Q: The target is the energy transducer TonB from Comamonas: MDVGPQARYRRPPVIHASWFPDGLRTHVVFRLEVTPQGKLGRLAYLPADTDPRIVTAIMQSLQRWKFRPGMRQGRPVTACFEQPYDLVFPAKTGASADAPSAGSYQN

The starting antibody Fv is: VH: EVQLVESGGGLVQPGGSLRLSCAASGFTISEYSMNWVRQAPGKGLEWVSWILYSTGAIYYADSVKGRFTISRDNAKNSLSLQMNSLRDEDTAVYYCARASITRGHLQTDVWGQGTTVTVSS VL: DIQMTQSPSSVSASVGDRVTITCRASQGVYNFLAWYQQKPGKAPKFLIYAASNLDSGVPSRFSGSGSGTDFTLTISSLQPEDFATYYCLQLYGETRTFGGGTKVEIK

The two are predicted to dock like this:
């Protein structure tokens, strides 16, 4: 009768392509504790050397998400939620483009 | 043996410049995130700057941004800190530190012995 | 930059005492906080990662707790080798910020 935590409302992170003029391709997975009240608890992410601007943008996004807590025998419990991000920023070819990117490759 | 050795410290006047070097041995410097950390006499630790090896991104503390430039020389296996527009509050021992991933977390695991910078009239 | 306020700045204690050191961040840093120990003339030694996880080989008398803005390092029974200065370090975002340090001295 176990039900995992669920994201009820999502917002994408704001990640600027201008941060990575030589391009970037990375896969980042966040592991989030969701409390019985539907709040974020402890956090981890892999790879541990993920660019801190990406980490900050993702965390700012996740703070605006709404979660339904995990359930065990009809009671809300602390449980983990995994959120992958597939981020691809092609290298610049001499054009200036400082536009936000949402990391729209997540599944 | 893994070692970091800082050099280039000295006495300089306010408004002056210095270039610190950190020679790495026992590992390839471009494969690790590298840091500068300083400690003023009788004071605590202050992080100054770092290079993230995975993206080459460079970060500075607000207190030094615009005045200090971190760089690597892969051919010499060394880290540098160019310090311009020096101020009295920049007086400190400057440490070079390597970061590696331990149990999924980025940690400073190797430190140099430090080089002393004194900014005084 | 995120400011870290560490207290107390010093504490005099005897072997066997319980010592508590606190850090407060100027904004939320989740559990991205580490604790370091530094003895005179020595490089800092890493103790705790992710606010509460002991590094390998760190004695179990050390513990860390907290998340968000308020963090605590506790030494449950002070030993002679524990007389040192302790620093918290926030690892959230682009910058790293140490607390001001807590010198633990023999009474």
């Amino acid at each position: 009768m176990d039900v995992g935590p669920q994201a009820r409302y999502r917002r994408p992170p704001v990640i600027h392509a201008s941060w990575f003029p030589d391009g970037l391709r990375t896969h980042v997975v966040f592991r989030l504790e969701v409390t019985p009240q539907g709040k974020l608890g402890r956090l981890a992410y892999l790879p541990a050397d993920t660019d801190p601007r990406i980490v900050t943008a993702i965390m700012q996004s996740l703070q605006r998400w709404k979660f339904r807590p995990g359930m065990r025998q009809g009671r809300p419990v602390t449980a983990c939620f995994e959120q992958p991000y597939d981020l691809v920023f092609p290298a610049k070819t001499g054009a200036s483009a400082d536009a936000p990117s949402a990391g729209s490759y997540q599944n | 043996e893994v070692q970091l050795v800082e050099s280039g410290g000295g006495l300089v006047q306010p408004g002056g410049s210095l270039r610190l070097s950190c020679a790495a041995s026992g590992f390839t410097i471009s494969e690790y995130s590298m840091n500068w950390v300083r400690q003023a006499p009788g004071k605590g630790l202050e992080w100054v700057s770092w290079i993230l090896y995975s993206t080459g991104a460079i970060y500075y503390a607000d207190s030094v941004k615009g005045r200090f430039t971190i760089s690597r020389d892969n051919a010499k296996n060394s880290l540098s800190l160019q310090m311009n527009s020096l101020r009295d509050e920049d007086t400190a021992v400057y440490y070079c530190a390597r970061a590696s991933i331990t149990r999924g977390h980025l940690q400073t695991d190797v430190w140099g012995q430090g080089t002393t910078v004194t900014v005084s009239s | 930059d995120i400011q870290m306020t560490q207290s107390p700045s010093s504490v005099s204690a005897s072997v066997g005492d319980r010592v508590t050191i606190t850090c407060r961040a100027s904004q939320g840093v989740y559990n991205f906080l580490a604790w370091y120990q530094q003895k005179p003339g020595k490089a800092p030694k890493f103790l705790i990662y992710a606010a509460s996880n002991l590094d390998s080989g760190v004695p179990s008398r050390f513990s860390g707790s907290g998340s968000g803005t308020d963090f605590t390092l506790t030494i449950s029974s002070l030993q002679p080798e524990d007389f040192a200065t302790y620093y918290c370090l926030q690892l959230y975002g682009e910058t790293r910020t140490f607390g001001g340090g807590t010198k633990v001295e023999i009474k």

A: All structures and binding outcomes here are computed predictions, not measurements.

Q: With each chain numbered sequentially, heavy Tyr53 touches and hydrogen-bonds to target Asp49. How does heavy Tyr53Arg fare against the start?

A: It is predicted to fare far better and becomes the current lead. Arginine forms a salt bridge with Asp49, so complementary charge probably explains the gain.

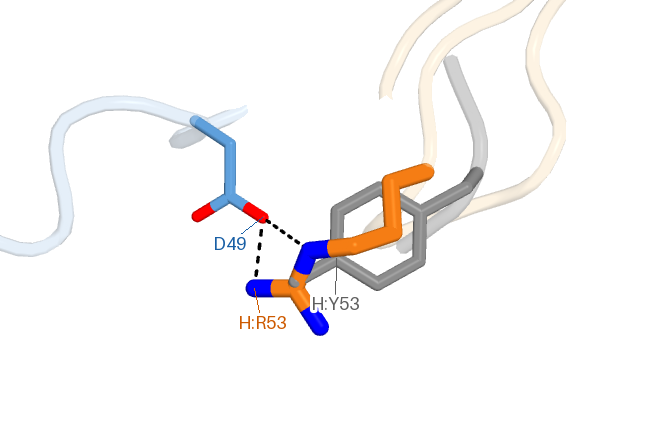
Heavy Tyr53Arg beside target Asp49, with the old side chain gray, the new one orange and the target blue. Each close-up shows one of several predicted models, with close polar atoms joined by dashes; some don't hold up in repeat predictions, and the text doesn't count them.

Q: Heavy Ser54 hydrogen-bonds to target Asp49's backbone, and light Tyr92 rests against target Thr56 and Met59. Does heavy Ser54Asn with light Tyr92Arg tighten binding?

A: No, modelled binding is far weaker. Asparagine keeps the backbone bond and light Phe32 gains contact with Met59, but arginine only grazes that methionine. Lost aromatic packing may be responsible, though neither substitution is isolated.

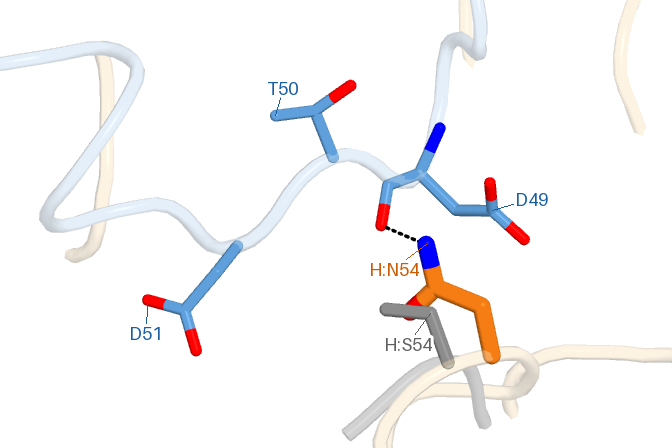
Heavy Ser54Asn with target Asp49, Thr50 and Asp51.

Q: Heavy Leu52 lies against target Asp49 and Asp51, while heavy His105 brushes target Ala48. Would heavy Leu52Asn plus His105Phe hold more firmly?

A: No, far less firmly in the prediction. No reliable pose emerges, so contacts cannot show which substitution is responsible.

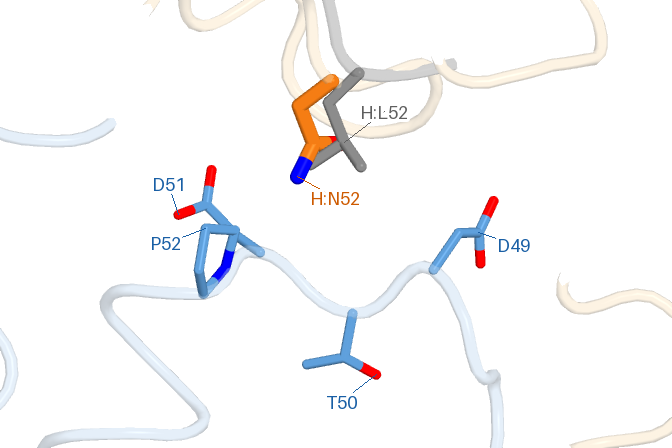
Heavy Leu52Asn, overlaid on the earlier pose, with target Asp49 through Pro52.

Q: Light Tyr30 contacts target Leu43, Met59 and Gln63, hydrogen-bonding to the last. What happens with light Tyr30Val?

A: Predicted binding deteriorates sharply, and the pose is uncertain. Valine cannot supply that hydrogen bond and is probably too short to span those residues.

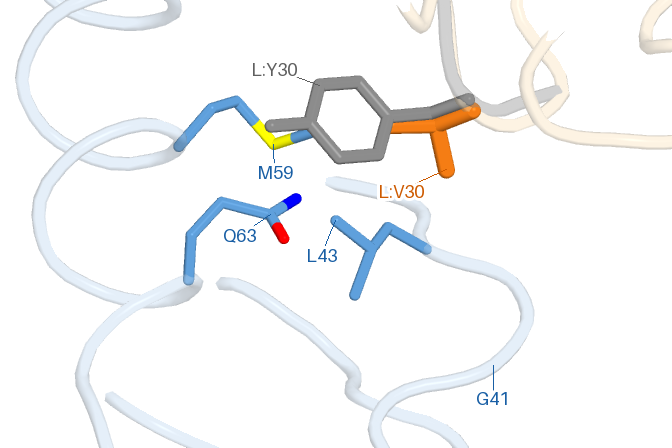
Light Tyr30Val with target Gly41, Leu43, Met59 and Gln63.

Q: What would you expect from light Tyr30Leu with heavy His105Asp, replacing that same tyrosine and the histidine near target Ala48?

A: Much weaker predicted binding, again without a dependable pose. Leucine, like valine, lacks the ring and hydroxyl, suggesting that hydrophobicity alone is insufficient, although the aspartate may also contribute.

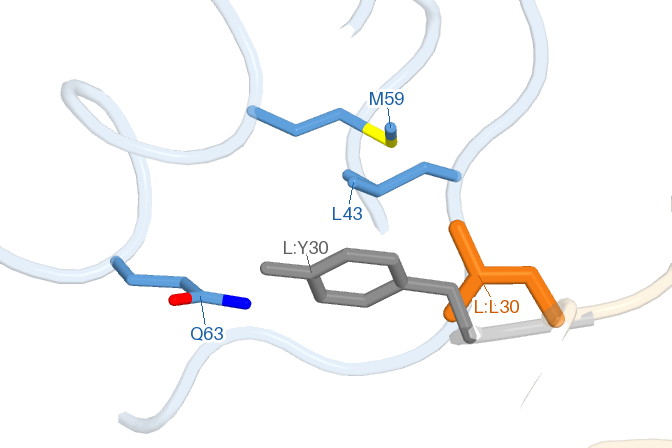
Light Tyr30Leu with target Leu43, Met59 and Gln63.

Q: Heavy Trp50 sits against target Pro52, and light Tyr92 against target Thr56 and Met59. How does heavy Trp50Ser with light Tyr92Asp compare with the current lead?

A: This mutant is predicted to fare far worse and cannot be placed confidently. Trading large aromatics for small polar residues plausibly strips away packing, but their separate effects are unknown.

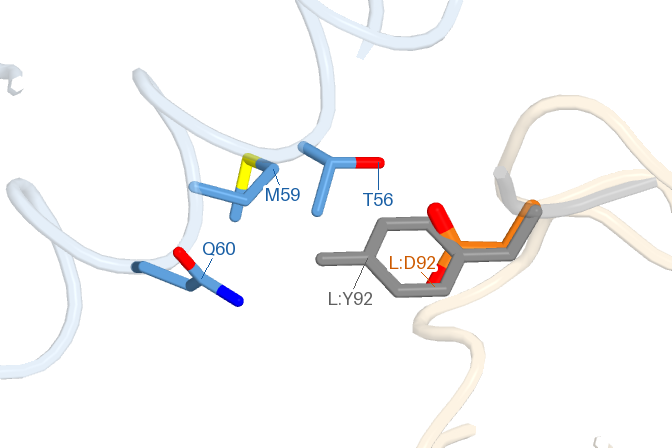
Light Tyr92Asp, overlaid on the earlier pose, with target Thr56, Met59 and Gln60.

Q: Does light Tyr92Phe alone, at that same contact with target Thr56 and Met59, bind more tightly?

A: No, it is predicted to bind less tightly. Phenylalanine keeps Met59 but loses Thr56, suggesting that tyrosine's hydroxyl helps seat the ring against the target helix.

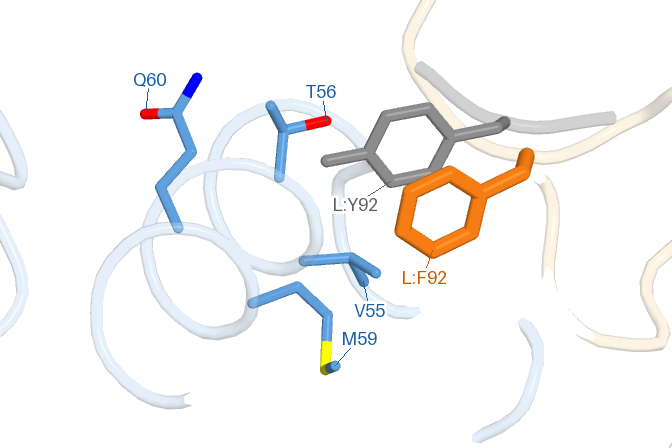
Light Tyr92Phe with target Val55, Thr56, Met59 and Gln60.

Q: Heavy Ile58 has no consistent target contact, while light Phe32 touches target Leu43 and Tyr45. Would heavy Ile58Lys with light Phe32Leu give a firmer hold?

A: Yes, the modelled hold is firmer, and both join heavy Arg53 in the current lead. Lysine makes no lasting contact either, and leucine retains only Leu43. The contacts do not explain the gain, and neither substitution can take sole credit.

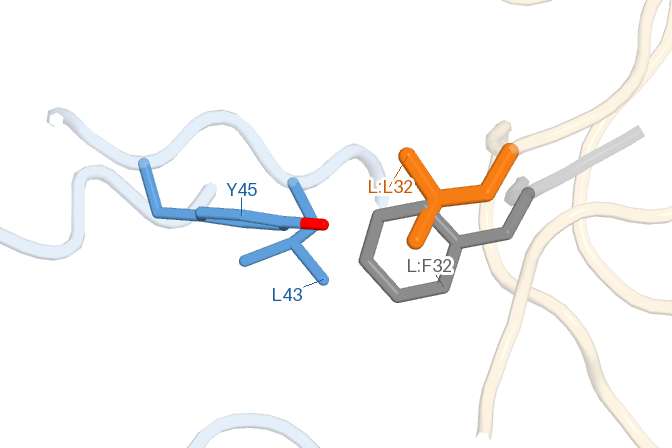
Light Phe32Leu with target Leu43 and Tyr45.

Q: Heavy Ser54 now just grazes target Asp49, and heavy Ile101 leans on target Ala48 and Asp49. What happens with heavy Ser54Tyr plus Ile101Arg?

A: Computed binding falls steeply. Tyrosine reaches target Leu24, arginine's backbone hydrogen-bonds to Ala48's, and heavy Ser33 bonds to Asp49, but light Tyr92 loses target Met59. The bulkier pair may gain local contacts at the expense of fit elsewhere.

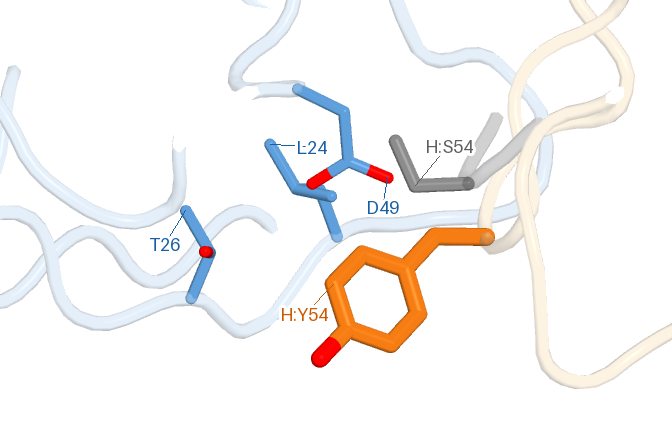
Heavy Ser54Tyr with target Leu24, Thr26 and Asp49.

Q: Heavy Leu106 contacts target Ala48 and Asp49. Light Asn31 touches target Arg42 and Leu43, hydrogen-bonding to the latter's backbone. What should heavy Leu106Val with light Asn31Trp do to binding?

A: Weaken it greatly, according to the prediction, which offers no trustworthy pose. Tryptophan may be too bulky for asparagine's place beside the target strand, and valine's shorter reach could also matter.

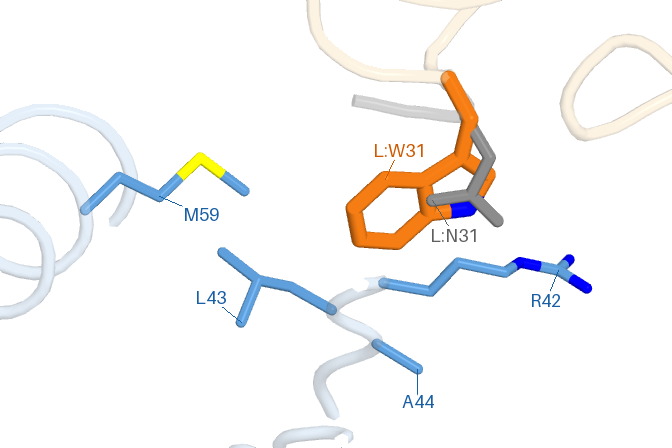
Light Asn31Trp with target Arg42, Leu43, Ala44 and Met59.

Q: How does light Asn31Glu fare alone, replacing that same partner of target Arg42 and Leu43?

A: Far worse than the current lead, as modelled. Glutamate touches Arg42, but the backbone bond disappears and light Leu32 loses Leu43. Asparagine's amide can donate a hydrogen bond whereas glutamate's carboxylate cannot, which is probably the important difference.

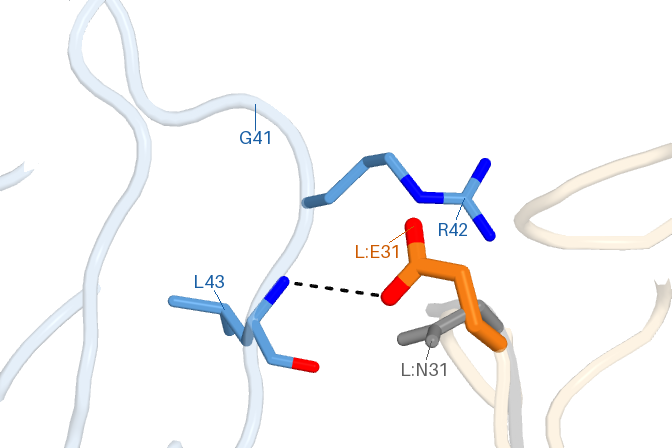
Light Asn31Glu with target Gly41, Arg42 and Leu43.

Q: Light Gly93 only skims target Pro52 and Thr56. Does the light Gly93Tyr mutant bind more tightly?

A: No, predicted binding is much weaker. The antibody sits differently, with tyrosine just reaching target Leu46. The earlier arrangement probably has no room for a ring here.

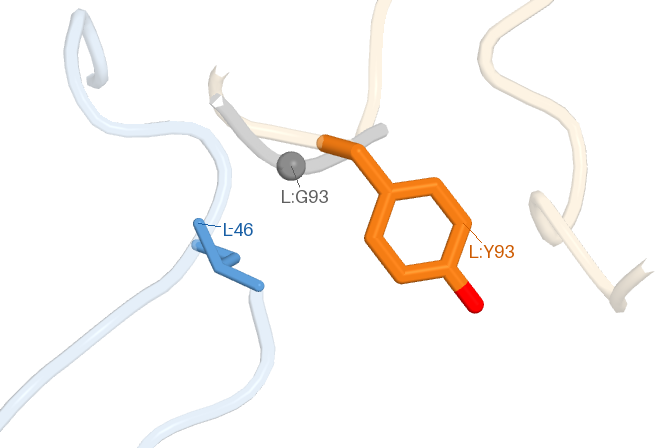
Light Gly93Tyr near target Leu46, with the earlier binder overlaid on the new pose.

Q: Neither heavy Thr102 nor heavy Thr108 steadily contacts the target. Would Thr102Ile with Thr108Ile make the antibody hold on more firmly?

A: Yes, the predicted hold is firmer, and both are carried into the current lead. Neither isoleucine consistently touches the target, so contacts offer no explanation. One or both might stabilize the heavy chain's third binding loop, but that is conjecture.

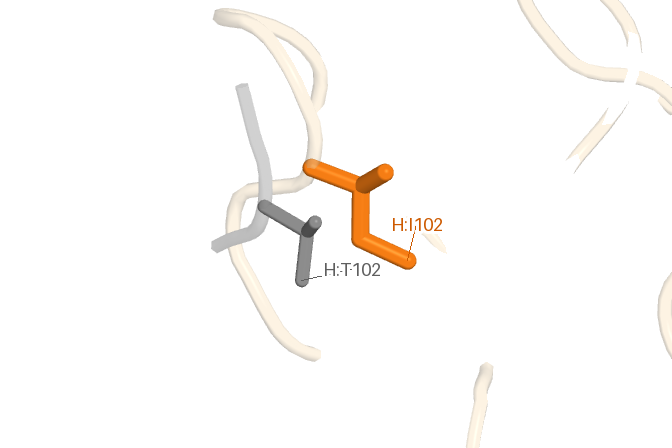
Heavy Thr102Ile, with no target residue near enough to draw.

Q: Heavy Ile101 still meets target Ala48 and Asp49, while light Asn31 touches target Arg42 and bonds to target Leu43's backbone. What happens with heavy Ile101Leu plus light Asn31Glu?

A: Modelled binding deteriorates greatly. Leucine contacts target Pro47 and Asp49, glutamate forms a salt bridge with Arg42, and heavy Ser33, Thr55 and Gly104 gain contacts. However, the Leu43 bond goes, light Ala50 loses its bond to Arg42, and packing is lost between heavy Tyr59 and target Arg53 and between light Tyr92 and target Thr56. Given its result alone, Asn31Glu is the likelier cause, despite the salt bridge.

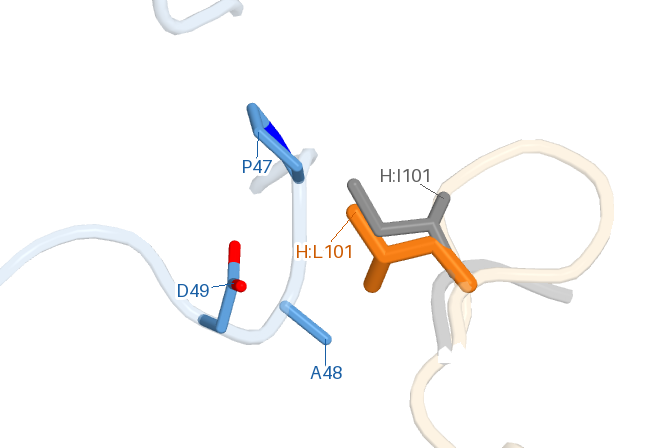
Heavy Ile101Leu with target Pro47, Ala48 and Asp49, the earlier binder overlaid on the new pose.

Q: Heavy Leu52 rests on target Asp49 and Asp51, and heavy Ile101 on target Ala48 and Asp49. What would you expect from heavy Leu52Ile with Ile101Ser?

A: Little change in predicted binding, so the current lead stays. Isoleucine meets target Pro52, serine brushes target Leu46 and Ala48, and heavy Leu106 picks up Ala48. The new packing may offset what is lost.

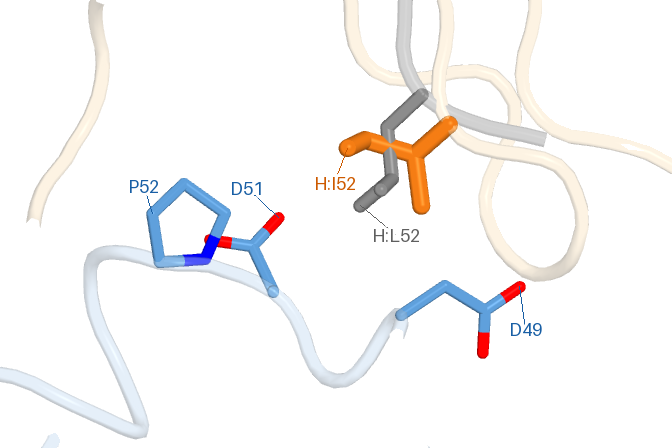
Heavy Leu52Ile with target Asp49, Asp51 and Pro52.

Q: Which design is best overall?

A: The one carrying heavy Tyr53Arg, Ile58Lys, Thr102Ile and Thr108Ile with light Phe32Leu, predicted to bind far better than the start: VH: EVQLVESGGGLVQPGGSLRLSCAASGFTISEYSMNWVRQAPGKGLEWVSWILRSTGAKYYADSVKGRFTISRDNAKNSLSLQMNSLRDEDTAVYYCARASIIRGHLQIDVWGQGTTVTVSS VL: DIQMTQSPSSVSASVGDRVTITCRASQGVYNLLAWYQQKPGKAPKFLIYAASNLDSGVPSRFSGSGSGTDFTLTISSLQPEDFATYYCLQLYGETRTFGGGTKVEIK

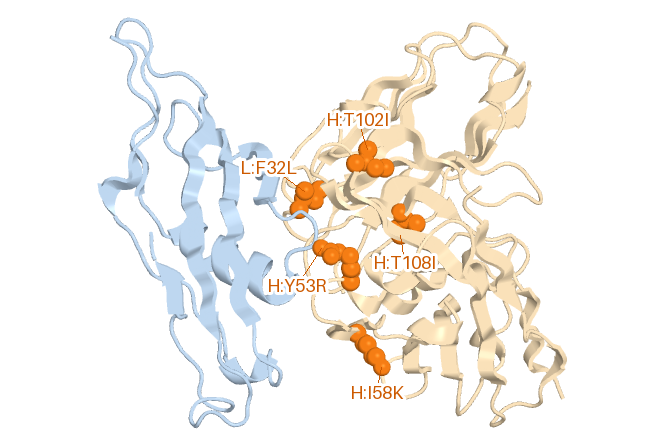
The final complex, with the target pale blue, the binder pale orange and side chains that differ from the start as orange spheres.

Q: What does this target want from a binder?

A: The predictions favor a positive charge, arginine, at heavy 53 opposite target Asp49. Nearby, heavy Trp50, Leu52 and Tyr59 supply packing around target Asp51 and Pro52. On the light chain, they favor tyrosines at 30 and 92 against the target helix bearing Met59, and asparagine at 31 bonding to target Leu43's backbone. Light Leu32 with heavy Lys58, and heavy Ile102 with Ile108, are supported only as pairs.

They argue against aliphatic replacements at light 30, glutamate at light 31, losing the hydroxyl at light 92 and a bulky ring at light 93. Here, new contacts do not appear to make up for disturbing the light chain's existing fit.